# Substitutions in a nanobody against CEMIP

An arginine projects from a helix on the target, a domain of human CEMIP (cell migration-inducing and hyaluronan-binding protein). It offers a binder both a charged tip and a long flank to lie against, close to a nonpolar patch formed by a proline and an isoleucine.

Target sequence: NDFAYIEVDGKKYPSSEDGIQVVVIDGNQGRVVSHTSFRNSILQGIPWQLFNYVATIPDNSIVLMASKGRYVSRGPWTRVLEKLGADRGLKLKEQMAFVGFKGSFRPIWVTLDTEDHKAKIFQVVPIPVVKKKKL

Starting nanobody: QVQLVESGGGLVQPGGSLRLSCAASGFTFSDHDMIWVRQAPGKGPEWIAFIYDSGDTMRDDSTKGRFTISRDNAKNTLYLQMTSLKPEDTALYYCARSWSEKSQHDVRGPGTQVTVSS

The predicted pose of the binder on its target:
């Protein structure tokens, strides 16, 4: 999906590189605290940059991920989705969108949508600031 | 001290087989997913096989029928069984620990060389 973006409370976070983009939201206050992307060359090997990035995300964080363009849909990096609440062993299709959580439990709003043409999640997360993710 | 040490590499003829081992120490091996990676001279690293802490595996499709990853948690050892080896499999093979909440360091071994030639 060449027009992938993540939107939080009306603000869009676009990416210009094929791969995976990530937005982190502080679950206590509902503010976006980081936006970054991981290009395919990083995802194709051992993605230590992605692993380290996710490991440093504070507990009680909402983690949004979306594919951009033709992304690496298989490999060790996909373990990150499981650590953020996705079901183990899911097969990613040509597009993906994900709303996950860094913490000791799995909220009911954790969601993965993966499709061949377009993946999209619209979600309202119950915290002081209402959040919507639109891909 | 966290350590991974590979063994079992060497020179082998095309069509041959090797079993690589990776001995782990200094961490709770059974709590970690593990990865075999290879790197040929002048090329970037390429993941070969991945094994969950549960024993479930993920393999690169191009090597699915020839390379098998396994683990023995009682011996803190990771294995890669390679068969039908081809010259293009010549590379440094190393094991690595996947991401863990308890560790934020890259952990890999120094590697073992596999050379496939007549």
């Amino acid at each position: 999906n060449d027009f992938a973006y993540i939107e939080v409370d009306g603000k869009k976070y676009p990416s210009s590189e094929d791969g995976i983009q990530v937005v982190v939201i502080d679950g206590n206050q509902g503010r976006v605290v980081s936006h970054t992307s991981f290009r395919n060359s990083i995802l194709q090997g051992i993605p230590w940059q992605l692993f380290n990035y996710v490991a440093t995300i504070p507990d009680n964080s909402i983690v949004l991920m979306a594919s951009k363009g033709r992304y690496v849909s298989r490999g060790p990096w996909t373990r990150v989705l499981e650590k953020l609440g996705a079901d183990r062993g899911l097969k990613l299709k040509e597009q993906m969108a994900f709303v996950g959580f860094k913490g000791s439990f799995r909220p009911i709003w954790v969601t993965l949508d993966t499709e061949d043409h377009k993946a999209k999640i619209f979600q309202v997360v119950p915290i002081p600031v209402v959040k919507k993710k639109k891909l | 001290q966290v350590q991974l040490v590979e063994s079992g590499g060497g020179l082998v003829q095309p069509g041959g087989s090797l079993r690589l081992s990776c001995a782990a120490s200094g961490f709770t091996f059974s709590d970690h997913d593990m990865i075999w990676v290879r790197q040929a001279p002048g090329k970037g690293p390429e993941w070969i096989a991945f094994i969950y802490d549960s024993g479930d595996t993920m393999r690169d499709d191009s090597t699915k029928g020839r390379f098998t990853i396994s683990r023995d948690n009682a011996k803190n050892t990771l294995y890669l069984q390679m068969t039908s080896l081809k010259p293009e499999d010549t590379a440094l093979y190393y094991c690595a620990r996947s991401w863990s909440e308890k560790s934020q360091h890259d952990v890999r071994g120094p590697g073992t060389q596999v050379t496939v030639s007549s």

Residues are numbered sequentially along each chain, without an antibody numbering scheme. Every structure and outcome below was computed, and none was measured.

Step 1. Aspartate went in place of Phe50, a residue of the binder's CDR2 that rested against the target's Pro76 and Arg79, the projecting arginine. With this substitution, the complex was predicted to be less stable, and the starting design remained the running best. No reliable binding geometry emerged. Aspartate could in principle pair with arginine, but it probably could not make up for the ring's broad surface.

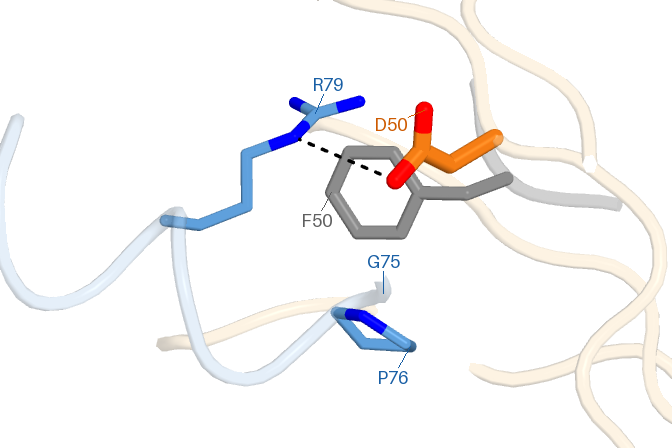
Aspartate (orange) in place of the binder's Phe50 (gray), with the target's Gly75, Pro76 and Arg79 in blue. The close-ups each come from a single predicted structure, whose polar contacts are dashed; the description keeps to bonds found in a majority of the models.

Step 2. Tyrosine went in place of the same Phe50, beside the target's Pro76 and Arg79. Predicted affinity increased, and this variant became the running best. Tyr50 kept both contacts, so they did not explain the gain. Its hydroxyl may have suited the polar surroundings of the arginine while the ring preserved the packing.

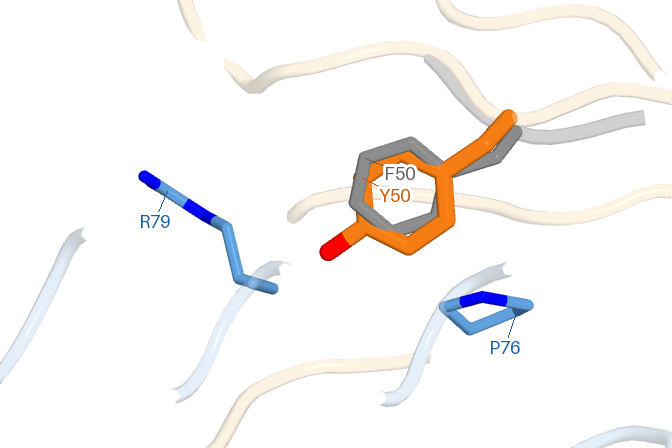
Tyrosine in place of the binder's Phe50, with the target's Pro76 and Arg79.

Step 3. Tyrosine was tried in place of Arg97, a CDR3 residue that only grazed the target's Trp48. Modelled affinity was severely compromised, and the arginine stayed. The variant could not be placed on the target with confidence. So faint a contact hardly explained the loss, and Arg97 may instead have supported the shape of its own loop.

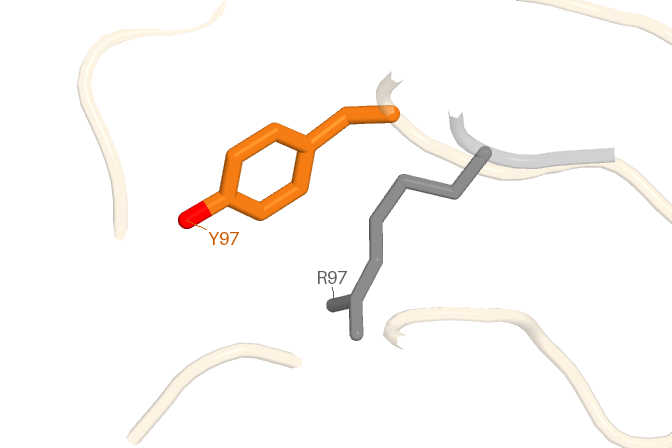
Tyrosine in place of the binder's Arg97, with no target residue near enough to be drawn.

Step 4. Aspartate went in place of Ile35 in CDR1, which lay against the target's Ile46 and Pro76. The prediction was that this greatly weakened binding, so Ile35 was retained. The new contacts were too uncertain to read. Burying a carboxylate against nonpolar side chains strips away its water without supplying a partner, which was the likely cost here.

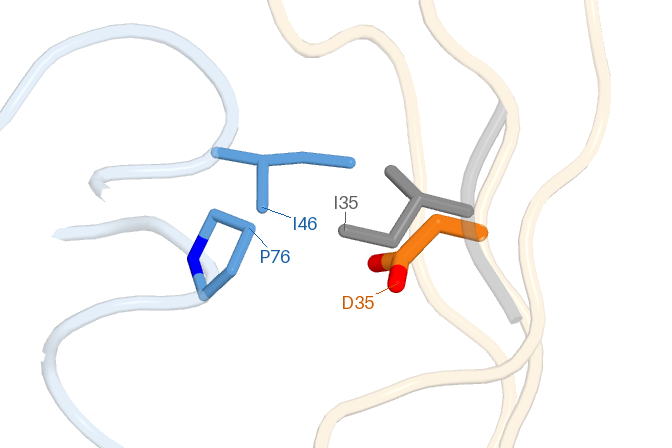
Aspartate in place of the binder's Ile35, with the target's Ile46 and Pro76.

Step 5. Asparagine was put in place of Ser98, a CDR3 residue that brushed the target's Trp48 and Phe51. When it entered the binder, computed affinity fell, and the running best stood. No trustworthy arrangement of the complex resulted. The larger side chain may have crowded the loop where it approached the two rings.

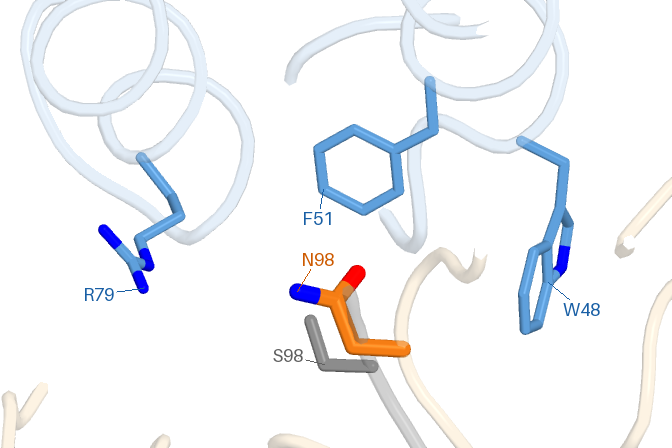
Asparagine in place of the binder's Ser98, with the target's Trp48, Phe51 and Arg79.

Step 6. Serine went in place of Asp33 in CDR1, which formed a salt bridge with the target's Arg79. Once the binder acquired it, the complex was expected to be far less stable, and Asp33 stayed. The binder's placement became uncertain. Serine can form hydrogen bonds but carries no charge, so losing the ion pair was the probable cause.

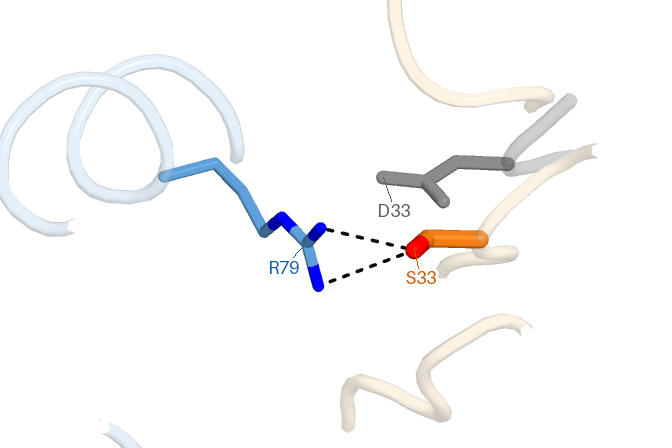
Serine in place of the binder's Asp33, with the target's Arg79.

Step 7. Glycine was tried in place of the binder's Ser98, at the fringe of the target's Trp48 and Phe51. Predicted affinity increased greatly, and Gly98 joined Tyr50 in the running best. Glycine itself only grazed Phe51, but the binder's neighbouring Trp99 gained contact with the target's Val80, while its Arg59 lost a backbone hydrogen bond to the target's Arg74. Together with the asparagine result, this suggested that less bulk or more backbone freedom here let Trp99 settle more closely.

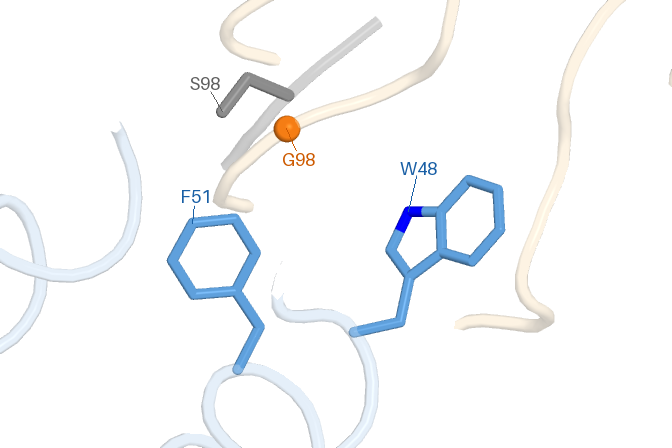
Glycine in place of the binder's Ser98, with the target's Trp48 and Phe51.

Step 8. Phenylalanine went in place of Gln104 in CDR3, which in the running best scarcely reached the target's Asn52. Modelled affinity was essentially unaltered, and glutamine stayed. Phe104 lay against the target's Ala55 and Thr56. The binder's Pro45 met the target's Gly45, and its Trp47 gained contact with Arg74 and a backbone-to-backbone hydrogen bond with Gln44, but its Ile35 parted from the target's Ile46. These changes may have offset one another.

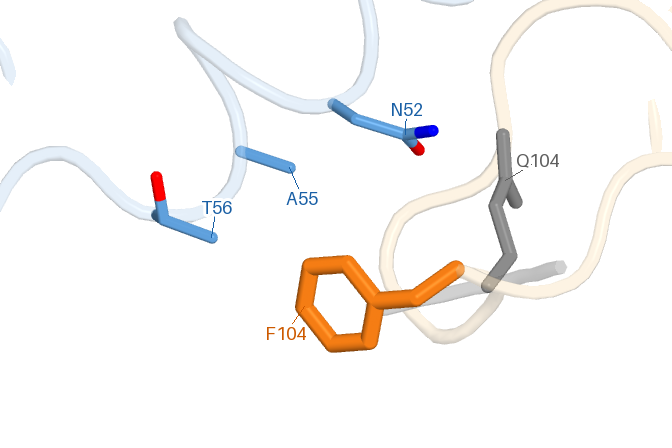
Phenylalanine in place of the binder's Gln104, with the target's Asn52, Ala55 and Thr56.

Step 9. Arginine went in place of Tyr52 in CDR2, which touched the target's Arg79, Glu82 and Arg88 and hydrogen-bonded to Glu82. The prediction was that binding remained about the same, so Tyr52 was kept. Arg52 formed a salt bridge with Glu82, and the binder's Asp53 gained one with Arg79. However, Arg52 also lay against both target arginines, and repulsion between like charges plausibly cancelled the benefit.

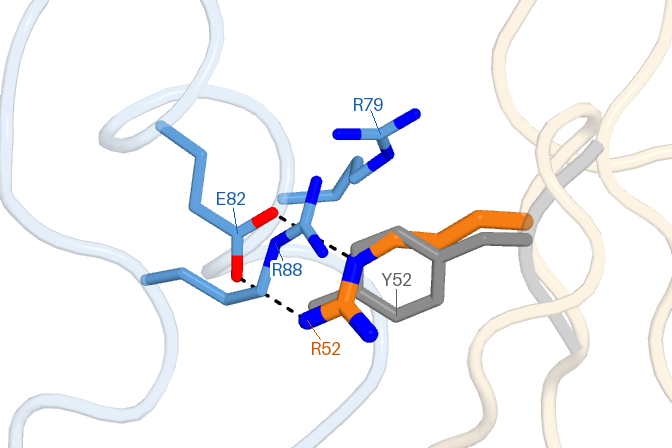
Arginine in place of the binder's Tyr52, with the target's Arg79, Glu82 and Arg88.

Step 10. Histidine was put in place of the binder's Gln104, which lightly touched the target's Asn52. With it in the binder, computed affinity held roughly level, and the running best did not change. His104 made the same faint contact. The binder's His105 gained packing against the target's Trp48 and Phe51 and a backbone hydrogen bond to Trp48, while Trp99 lost the target's Val80, apparently an even trade.

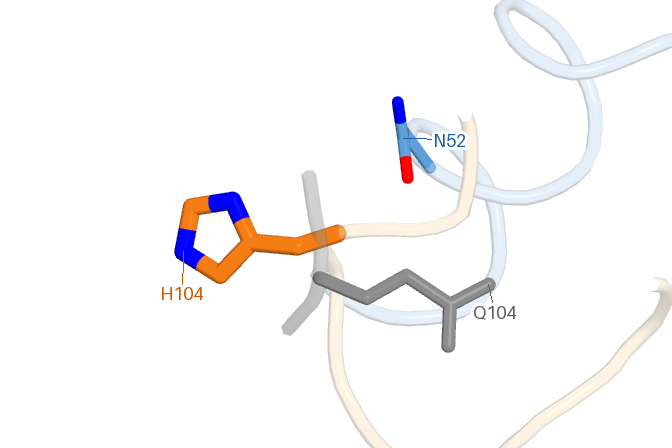
Histidine in place of the binder's Gln104, with the target's Asn52.

Step 11. Tyrosine went in place of the binder's Gln104, still at the edge of the target's Asn52. With this substitution, the complex was predicted to be slightly more stable, and Tyr104 was carried forward. It rested against the target's Trp48 and made a backbone hydrogen bond to Asn52. Neither phenylalanine nor histidine had made those contacts from this position, which may account for the small advantage.

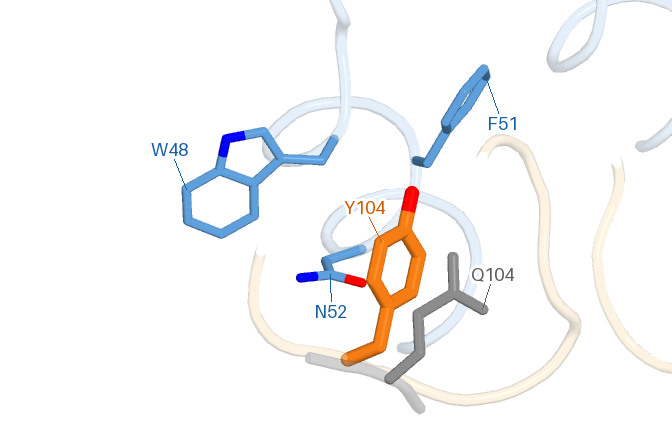
Tyrosine in place of the binder's Gln104, with the target's Trp48, Phe51 and Asn52.

Step 12. Tyrosine was tried in place of the binder's Asp33, the salt-bridge partner of the target's Arg79. Predicted affinity decreased sharply relative to the running best, which kept Asp33. The modelled complex was too doubtful to interpret. Small serine and large tyrosine had now fared alike, pointing to the missing negative charge more than to size.

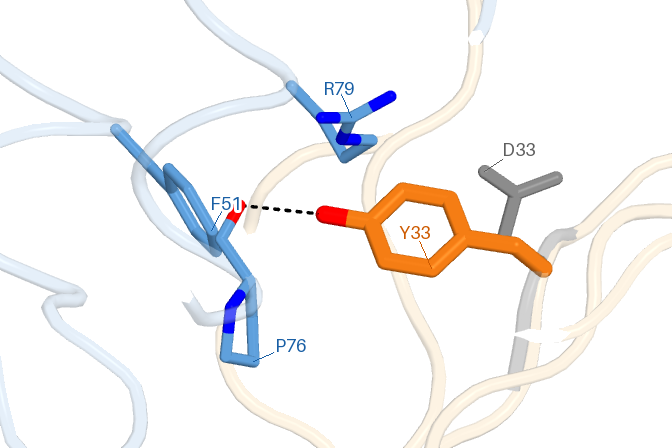
Tyrosine in place of the binder's Asp33, with the earlier binder overlaid on the new pose and the target's Phe51, Pro76 and Arg79 drawn.

Step 13. Leucine went in place of the binder's Tyr104, which contacted the target's Trp48 and Asn52. Modelled affinity was compromised, and tyrosine stayed. Leu104 kept the backbone hydrogen bond and lay against Asn52 and Thr56, but left Trp48. Elsewhere, the binder's Pro45, Trp47 and Met58 gained contact with the target's Gly45, Arg74 and Gly75, respectively. Losing the contact between aromatic rings probably explained part of the decline, which the added contacts did not prevent.

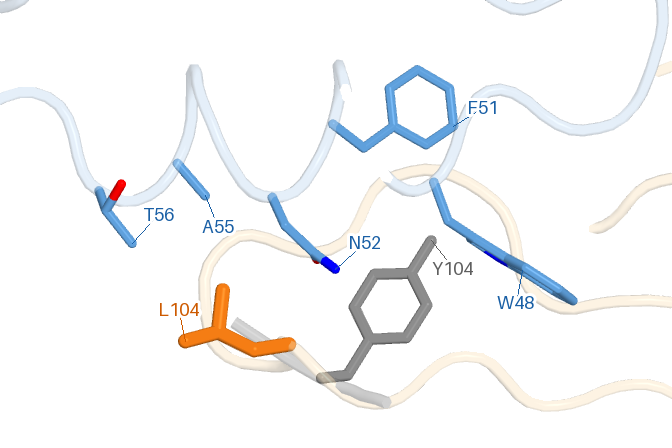
Leucine in place of the binder's Tyr104, with the target's Trp48, Phe51, Asn52, Ala55 and Thr56.

Step 14. Valine went in place of the binder's Tyr50, which lay across the target's Pro76 and Arg79. The prediction was that this weakened binding, so Tyr50 remained. Val50 only brushed Pro76, and the binder's Tyr52 lost its contacts with the target's Glu82 and Arg88, including the hydrogen bond. Framework residues Glu46 and Trp47 instead met the target's Gln44, with Trp47 adding a hydrogen bond between backbones. Like aspartate, valine seemed too short to stand in for a ring.

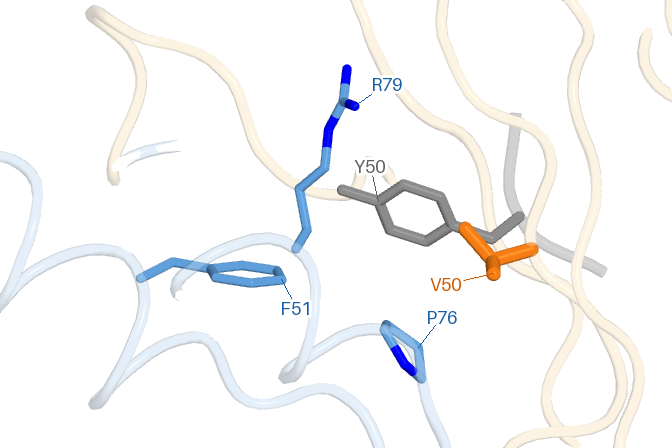
Valine in place of the binder's Tyr50, with the target's Phe51, Pro76 and Arg79.

The best design overall carried tyrosine in place of Phe50, glycine in place of Ser98 and tyrosine in place of Gln104. It was predicted to bind far better than the starting nanobody, with moderate confidence in the modelled interface.

Final nanobody: QVQLVESGGGLVQPGGSLRLSCAASGFTFSDHDMIWVRQAPGKGPEWIAYIYDSGDTMRDDSTKGRFTISRDNAKNTLYLQMTSLKPEDTALYYCARGWSEKSYHDVRGPGTQVTVSS

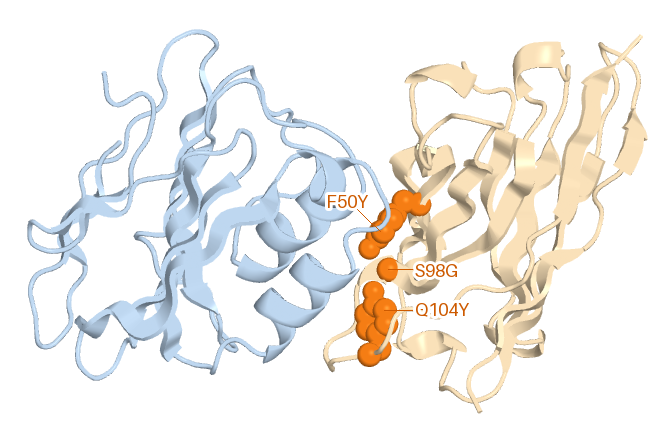
The whole final complex, with the target in pale blue, the binder in pale orange and the side chains that differ from the start as orange spheres.

Around the target's Arg79, the predictions favored a binder with a negative charge at position 33 and an aromatic ring, preferably tyrosine, at 50. They also favored nonpolar isoleucine at 35, beside the target's Pro76. At position 52, tyrosine and arginine served about equally among mixed charges.

In CDR3, they favored keeping Arg97, placing glycine at 98 and, more mildly, having a tyrosine at 104 that reached the target's Trp48. The binder's Trp99 spanned the target's Phe51, Val54, Ala55, Arg79, Val80 and Lys83, and its Asp56, Asp61 and Glu101 paired with the target's Arg88, Arg74 and Lys83, respectively, although none of these binder positions was varied. The changes to avoid, by the same predictions, were a neutral residue at 33, aspartate at 35, a short side chain at 50, tyrosine at 97, added bulk at 98 and leucine at 104.